Interviewer: The target is an ABM domain-containing protein from Rhodobacterales, possibly a single domain of it: MFVVTVTFTLKPGKRSAFLPLMVENASTSLRGEPGCQQFDVCLGDDPETVFLYEVYDDSMAFSAHLESAHFQSFDTAVADMIATKVVHQYSEVIR

The starting nanobody, numbered sequentially along its chain, is: DVQLVESGGGLVQPGGSLRLSCAASESIDSIYGMAWYRQGPGEQRELVAVITSDGTTKYADSVKGRFTISRDNAKNMVYLLMSNLRPEDTAVYYCNRGYRGPWGQGTQVTVSS

Structure prediction before any mutation:
Amino acid sequence: MFVVTVTFTLKPGKRSAFLPLMVENASTSLRGEPGCQQFDVCLGDDPETVFLYEVYDDSMAFSAHLESAHFQSFDTAVADMIATKVVHQYSEVIR
Amino acid sequence: DVQLVESGGGLVQPGGSLRLSCAASESIDSIYGMAWYRQGPGEQRELVAVITSDGTTKYADSVKGRFTISRDNAKNMVYLLMSNLRPEDTAVYYCNRGYRGPWGQGTQVTVSS
């Protein structure tokens, strides 16, 4: 099990344009990537923060996500909307 | 849900080859990715090979260069061509379009002299 967390801080006023693209990327990953177990798009009180909780079978499954055309298209489309992006990866999950 | 039926397993000598097949019980839309998993006795099911909906392929390091995943969308078929088989490849092999199942019965591959 391989977990990826992403925290986006968006540029002011960009959430309405960003969120539909992010949701489509999440949905396409769940449907089109057999190794993608979970892809949550989380919103809190801060309108400019979007948090992702992603679960993959292993790091190879995450590599397949990064190389997919839908991810690369999403990444290009949102590049100008993002102020910061912080990614953490976890290869050990205790339940 | 779509049922997936694996076939093509068997007993093979080390260095041999097999082609596994995965047939869907219903039409599978080309928007789905497909994968092969395997499970040895008492082990967790591990991802072996992936083909995403856009055609990206990835392999576990243990099988890279020896196994090839492919699909035929017209026939709703997925294949795993396995070559240069080793005793460590002995497992029940499963195909799936997503982690969440449902899982078929799988097909047994046994590599032994």
């Amino acid at each position: 099990m391989f977990v990826v967390t992403v925290t986006f801080t968006l540029k002011p006023g960009k959430r309405s344009a960003f969120l539909p693209l992010m949701v489509e990327n999440a949905s396409t990953s769940l449907r089109g990537e057999p190794g993608c177990q979970q892809f949550d798009v989380c919103l809190g009180d801060d309108p400019e923060t979007v948090f992702l909780y992603e679960v993959y079978d292993d790091s190879m499954a995450f590599s397949a996500h990064l190389e997919s055309a839908h991810f690369q298209s999403f990444d290009t489309a949102v590049a100008d909307m993002i102020a910061t992006k912080v990614v953490h990866q976890y290869s050990e999950v205790i339940r | 849900d779509v049922q997936l039926v694996e076939s093509g397993g068997g007993l093979v000598q080390p260095g041999g080859s097999l082609r596994l097949s995965c047939a869907a019980s219903e039409s599978i839309d080309s928007i789905y990715g497909m994968a092969w998993y395997r499970q040895g006795p008492g082990e967790q099911r591990e991802l072996v090979a992936v083909i995403t909906s856009d055609g990206t392929t990835k392999y576990a390091d243990s099988v890279k260069g020896r196994f090839t995943i492919s699909r035929d969308n017209a026939k709703n078929m997925v294949y795993l061509l396995m070559s240069n088989l080793r005793p460590e490849d002995t497992a029940v092999y499963y195909c799936n379009r997503g982690y969440r199942g449902p899982w078929g019965q799988g097909t047994q591959v046994t590599v032994s002299s």

Designer: Every structure and effect here is a prediction, and none rests on a binding measurement.

Interviewer: The first mutant is Arg97→Leu in the binder's CDR3, where the arginine grazes the target's Arg31 and Pro34. What happens?

Designer: It is predicted to diminish binding, so the starting design remains the reference. No reliable pose emerges, and such faint contacts do not explain why.

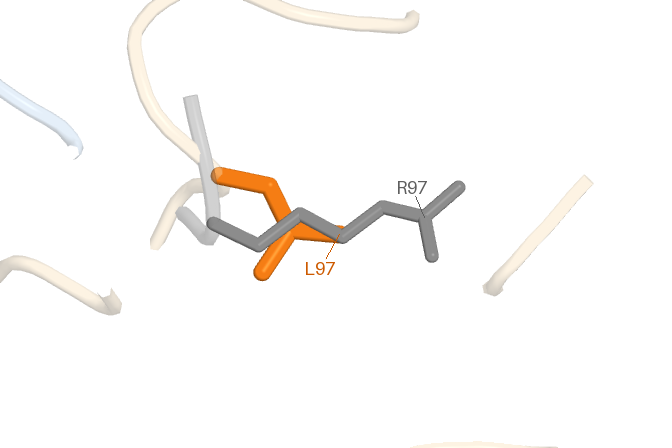
Arg97→Leu, with no target residue near enough to draw; close-ups show old side chains in gray, new ones in orange and target residues in blue. In every panel, a dashed line is a polar contact in that particular model; the discussion ignores those that don't recur across predictions.

Interviewer: What about Ile31→Val in CDR1? The isoleucine rests against the target's Arg31.

Designer: The calculation is essentially neutral, and isoleucine stays. The shorter valine only brushes the target's Arg31 and Gly32, suggesting that close packing here contributes little.

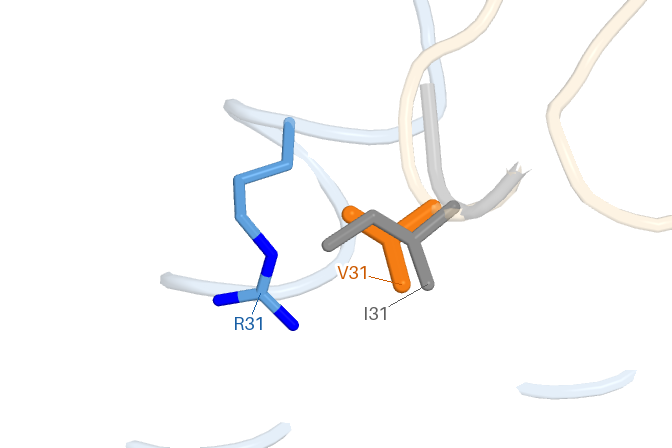
Ile31→Val beside the target's Arg31.

Interviewer: The binder's Tyr32 also lies against the target's Arg31. How does Tyr32→Arg fare?

Designer: It is computed to be unfavorable, with no dependable pose. An aromatic ring can pack along an arginine, whereas another positive charge may be repelled.

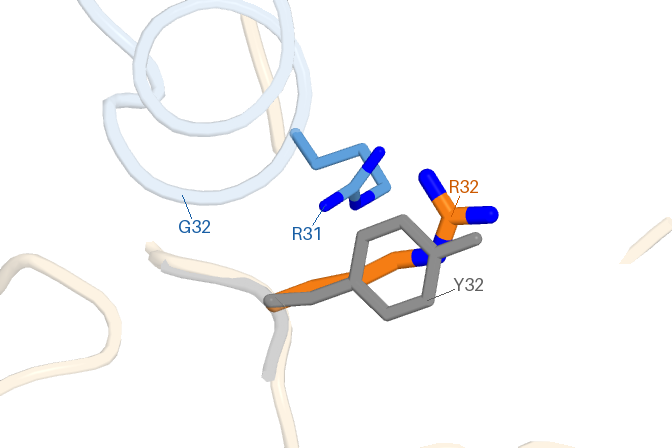
Tyr32→Arg with the target's Arg31 and Gly32.

Interviewer: In CDR2, Asp54→Glu comes with Thr56→Arg. Asp54 contacts the target's Ser68 and Ala69, hydrogen-bonding to the latter's backbone, while Thr56 skims Ala64, Glu67 and Ser68.

Designer: The pair is expected to reduce affinity and has no convincing placement. Glutamate may be too long for that backbone bond, but the two effects cannot be separated.

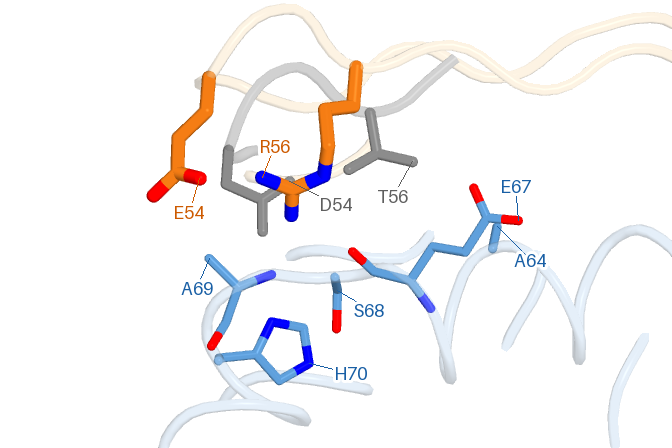
Asp54→Glu and Thr56→Arg near the target's Ala64 and Glu67 through His70.

Interviewer: Suppose Tyr32→Gln replaces the ring touching the target's Arg31, alongside Asn96→Leu in CDR3, where asparagine hardly reaches the target's Pro34.

Designer: The predicted effect is negative, and the pose is uncertain. Losing the aromatic ring would fit both substitutions at position 32, although Leu96 may also contribute.

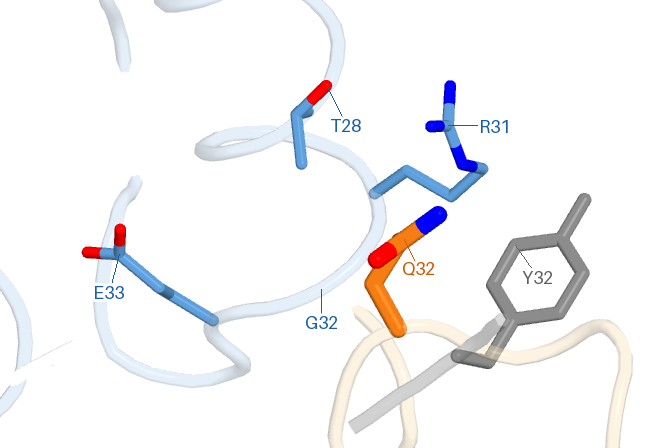
Tyr32→Gln with the target's Thr28, Arg31, Gly32 and Glu33.

Interviewer: And Asp54→His alone, changing the residue that meets the target's Ser68 and bonds to Ala69?

Designer: The calculation disfavors it and settles on no trustworthy pose. A short side chain may suit this spot beside the target's helix backbone better than either histidine or glutamate.

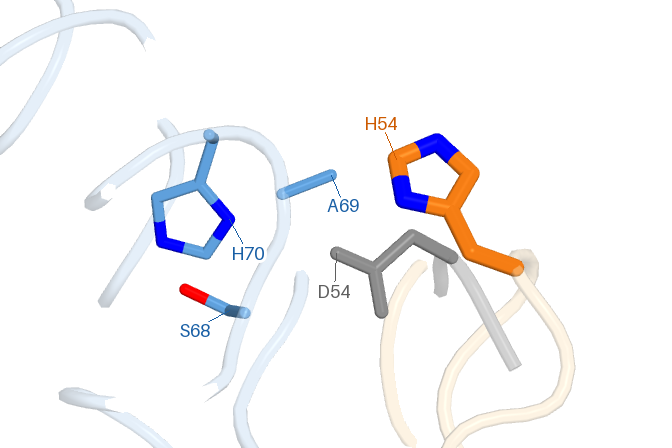
Asp54→His beside the target's Ser68, Ala69 and His70.

Interviewer: Consider Gly33→Lys in CDR1 with Lys58→His in CDR2. Gly33 bonds backbone to backbone with the target's Arg31 and Gly32. Lys58 lies across the target's Met60, Ser63, Ala64 and Glu67, hydrogen-bonding to Ser63 and forming a salt bridge with Glu67.

Designer: Together they are predicted to diminish binding. The placement is unreliable. A lysine may not fit where the backbones approach so closely, but this mutant cannot assign the blame.

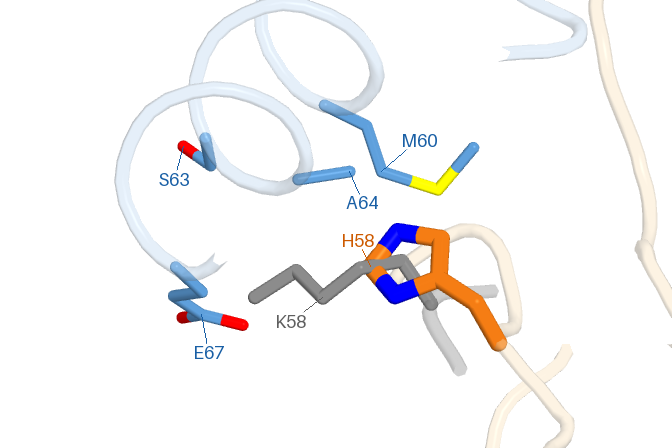
Lys58→His with the target's Met60, Ser63, Ala64 and Glu67.

Interviewer: What of Ile51→Trp in CDR2 plus Tyr99→Arg in CDR3? Ile51 grazes the target's Pro34, and Tyr99 leans on its Gln37.

Designer: This is expected to enhance affinity and becomes the reference. Trp51 still only grazes Pro34, Arg99 keeps the Gln37 contact, and the binder's Val50 gains packing against the target's Met60. A positive charge may suit the target's nearby Asp57, though neither mutation can be credited alone.

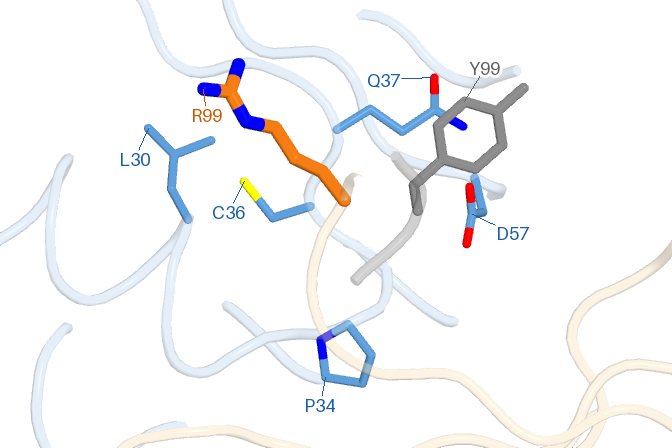
Tyr99→Arg among the target's Leu30, Pro34, Cys36, Gln37 and Asp57.

Interviewer: In this reference, the binder's Gly33 has a backbone bond to the target's Gly32. What does Gly33→Ser do?

Designer: It is computed to be strongly unfavorable, leaving no credible pose. Even a small side chain may crowd the target's loop, or the binder may need a backbone shape that glycine adopts most easily.

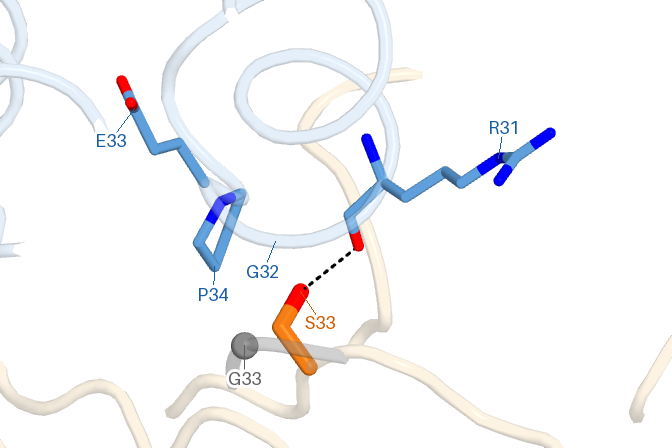
Gly33→Ser against the target's Arg31, Gly32, Glu33 and Pro34.

Interviewer: Thr52 in CDR2 sits against the target's Glu33. How about Thr52→Ile?

Designer: The calculation favors it, and it is carried forward. Ile52 touches both Glu33 and Ser68 on the target, while the binder's Val50 loses Met60 and its Asp54 loses Ser68. The larger hydrophobic side chain probably fills the space between the target's loop and helix better.

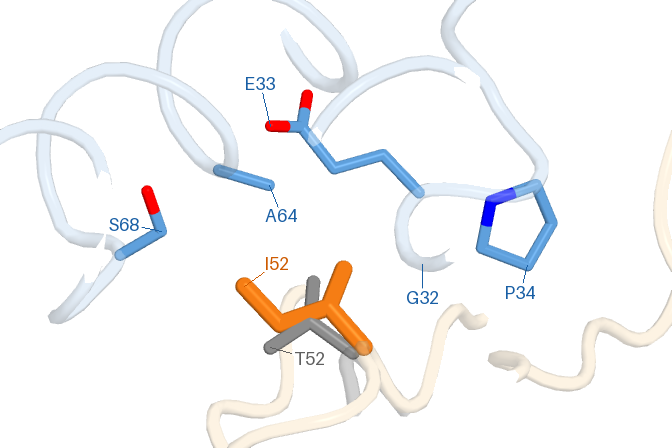
Thr52→Ile with the target's Gly32, Glu33, Pro34, Ala64 and Ser68.

Interviewer: Now Ile31→Lys is paired with Thr56→Arg. Ile31 contacts the target's Arg31, and Thr56 lightly brushes its Glu67 and Ser68.

Designer: The predicted effect is positive, and both join the reference. Lys31 retains the Arg31 contact, while Arg56 reaches Glu67, packing against it and hydrogen-bonding to its backbone. The binder's Gly33 loses its bond to the target's Gly32. Arginine's reach plausibly helps, though Lys31 may share the credit. This also casts suspicion on Glu54 in the earlier pairing with Arg56.

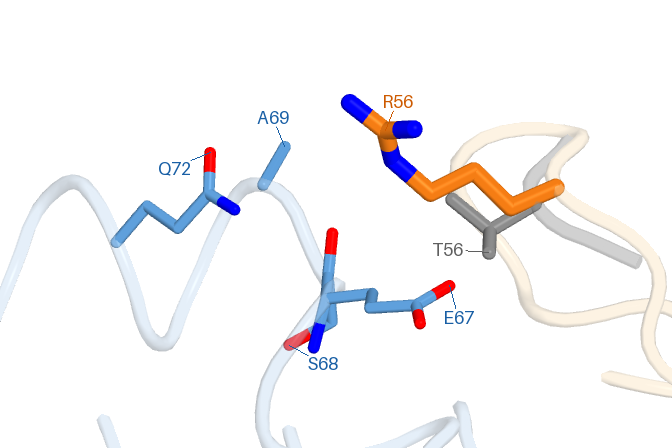
Thr56→Arg near the target's Glu67, Ser68, Ala69 and Gln72.

Interviewer: What if Gly33→Ser accompanies Arg99→Lys? Gly33 now just skims the target's Arg31, Gly32 and Pro34, while Arg99 contacts its Gln37 and forms a salt bridge with its Asp57.

Designer: That is expected to reduce affinity sharply. The pose shifts, with Ser33 bonding backbone to backbone with the target's Gly32, and Lys99 doing so with Leu30 while leaving Asp57. The binder's Tyr32, Tyr37 and Leu47 gain packing, but Lys31 and Val50 lose theirs, and Ser53 loses its bond to the target's Gly32. Ser33 is already costly alone, so lysine's share is unclear.

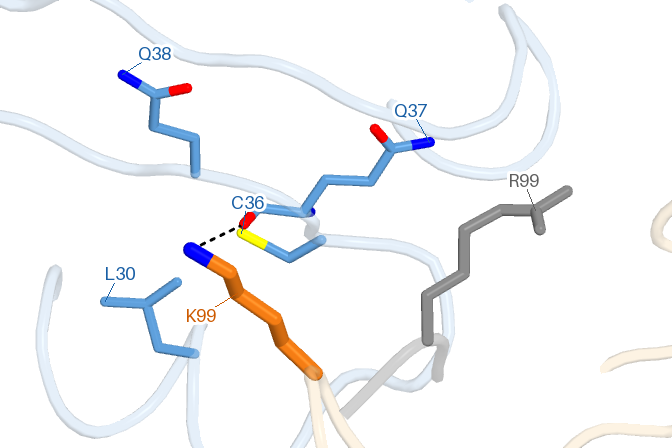
Arg99→Lys with the target's Leu30, Cys36, Gln37 and Gln38.

Interviewer: The binder's Arg56 lies against the target's Glu67 and bonds to its backbone. What is the verdict on Arg56→Tyr?

Designer: It is disfavored by the calculation. Tyr56 touches the target's Ala64 and Glu67 and hydrogen-bonds to Glu67, but the binder's Arg100 loses a bond to the target's Cys36 backbone. A flexible, positive side chain may suit this acidic spot better than a ring.

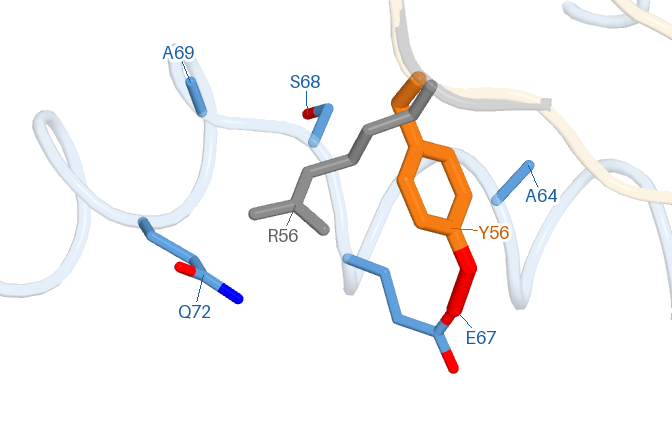
Arg56→Tyr with the target's Ala64, Glu67, Ser68, Ala69 and Gln72.

Interviewer: Take Arg99→Ser with Arg100→Val in CDR3. Arg99 engages the target's Gln37 and Asp57, and Arg100 bonds to the backbone of its Leu30 and Cys36.

Designer: Binding is predicted to diminish greatly, with no well-defined pose. Both replacements are short and uncharged, so they probably cannot maintain those interactions. Which loss matters more is unresolved.

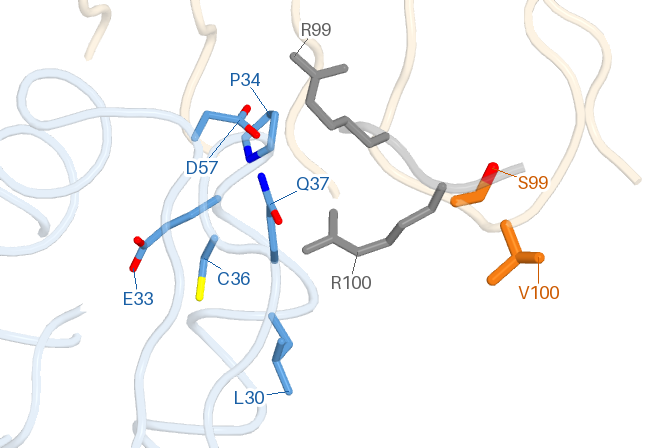
Arg99→Ser and Arg100→Val near the target's Leu30, Pro34, Cys36, Gln37 and Asp57.

Interviewer: In CDR2, what about Ser53→Gly with Lys58→Asn? Ser53 nestles against the target's Gly32, bonding backbone to backbone. Lys58 contacts the target's Met60, Ser63 and Ala64, with its Ser63 hydrogen bond and Glu67 salt bridge.

Designer: The predicted effect is strongly negative. Gly53 keeps the backbone bond but loses the packing. Asn58 touches Met60 and Ala64 and hydrogen-bonds to Glu67. The binder's Val50 and Arg56 gain contacts, but its framework Tyr37 loses a bond to the target's Pro34 backbone. A looser hold on that loop may be responsible, through either mutation.

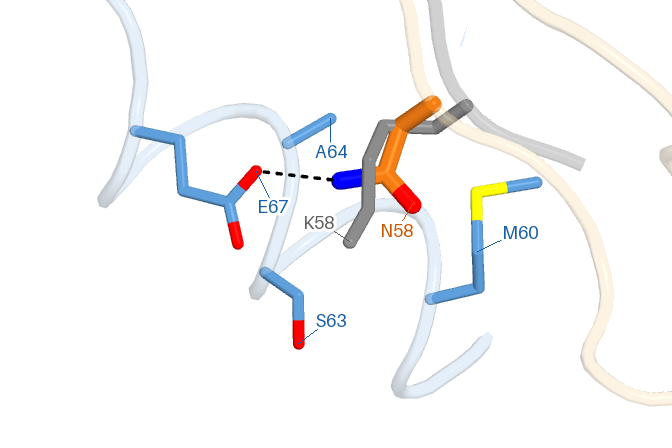
Lys58→Asn with the target's Met60, Ser63, Ala64 and Glu67.

Interviewer: And Lys58→His by itself, starting from those same lysine contacts?

Designer: It is predicted to boost binding and becomes the reference. His58 lies against the target's Met60, Ala64 and Glu67. The salt bridge and Ser63 bond disappear, as does a bond from the binder's Tyr37 to the target's Asp57. A ring's fit along this helix seems to outweigh those losses. That points to Lys33 as the earlier pair's problem, although the background differs.

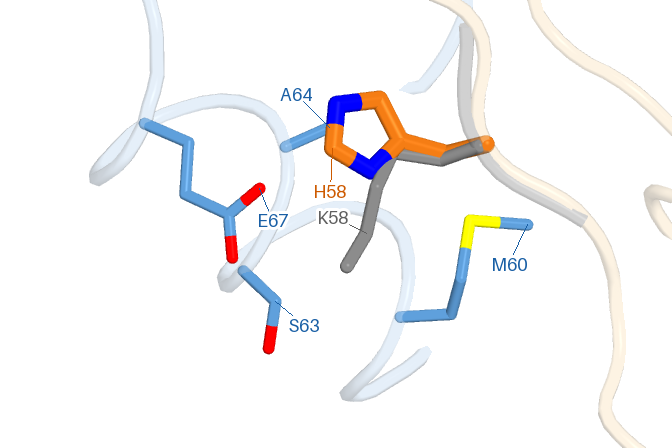
Lys58→His alongside the target's Met60, Ser63, Ala64 and Glu67.

Interviewer: How does Tyr59→Trp in CDR2 fare with Arg100→Glu? Tyr59 scarcely reaches the target's Met60, and Arg100 bonds to its Leu30 backbone.

Designer: The combination is computed to be unfavorable. Trp59 remains marginal, and Glu100 makes no lasting contact. The binder's Tyr37 regains its bond and packing with the target's Asp57, but Arg99 loses its salt bridge there. Glutamate cannot donate a hydrogen bond to a backbone carbonyl as arginine can, a likely cost, though Trp59 is not tested separately.

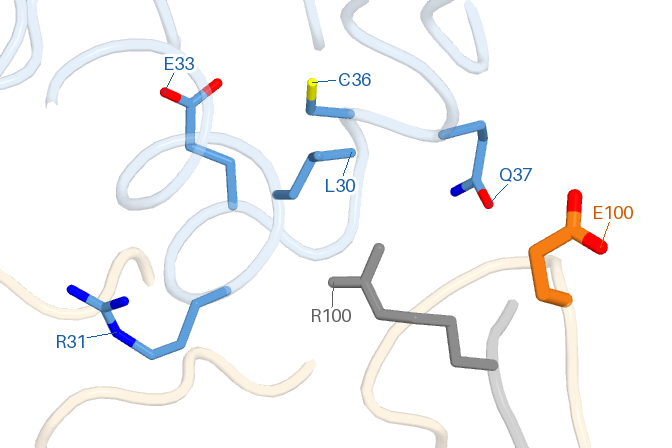
Arg100→Glu with the target's Leu30, Arg31, Glu33, Cys36 and Gln37.

Interviewer: What about Asp54→Pro with Arg99→Asn? Asp54 touches the target's Ala69 and bonds to its backbone, while Arg99 rests on its Gln37 and pairs with its Asp57.

Designer: The calculation heavily disfavors this and finds no secure pose. Proline lacks a polar side chain and constrains the loop, while asparagine cannot form the salt bridge. Either could account for the drop.

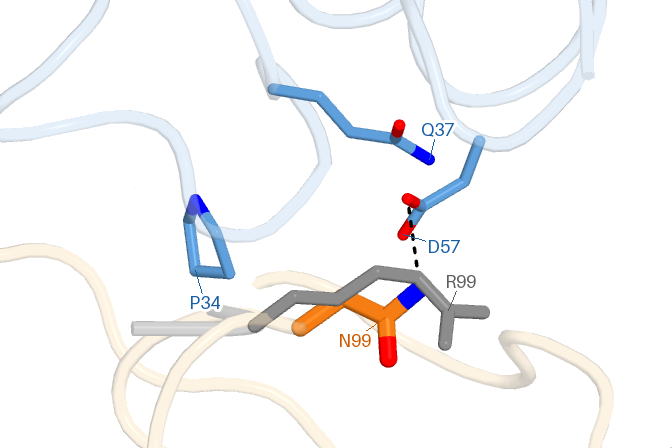
Arg99→Asn near the target's Pro34, Gln37 and Asp57.

Interviewer: Which design comes out best overall?

Designer: The one carrying Ile31→Lys, Ile51→Trp, Thr52→Ile, Thr56→Arg, Lys58→His and Tyr99→Arg. It is expected to bind far better than the starting design, and its interface is modelled with confidence: DVQLVESGGGLVQPGGSLRLSCAASESIDSKYGMAWYRQGPGEQRELVAVWISDGRTHYADSVKGRFTISRDNAKNMVYLLMSNLRPEDTAVYYCNRGRRGPWGQGTQVTVSS

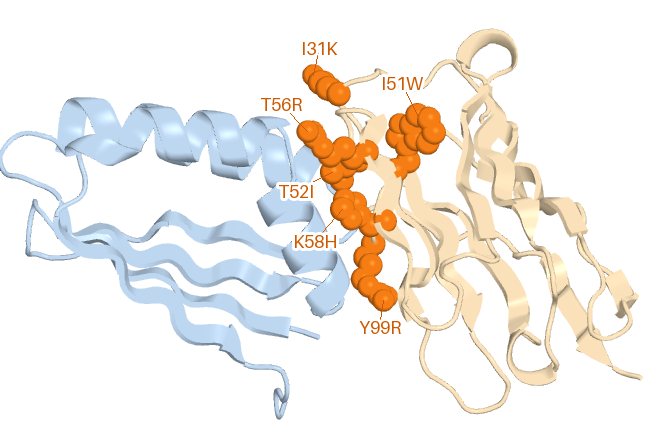
The whole final complex, with the target pale blue, the binder pale orange and side chains that differ from the start as orange spheres.

Interviewer: So what does this target want from a binder?

Designer: Around the target's stretch from Leu30 to Pro34, the predictions favor a close fit. The binder's Tyr32 lies against Arg31, its Gly33 keeps bulk out of the way, and its Ser53 bonds to Gly32. The binder's Ala35 and Val50 pack against Pro34, while Tyr37 bonds to that proline's backbone. Binder position 31 looks more tolerant.

Along the target's surface from Met60 to Ala69, they favor hydrophobic and ring packing from the binder's Leu47, Ile52 and His58. Beside these, a short Asp54 and a long Arg56 bond to the target's backbone. In CDR3, they favor arginine at 99 for the target's Gln37 and Asp57, and at 100 for its Leu30 backbone, although that evidence comes from paired mutations.

The predictions argue against any side chain at binder position 33, losing the ring at 32, replacing Asp54 or Arg97, tyrosine at 56, and shortening or reversing the charge of the arginines at 99 and 100.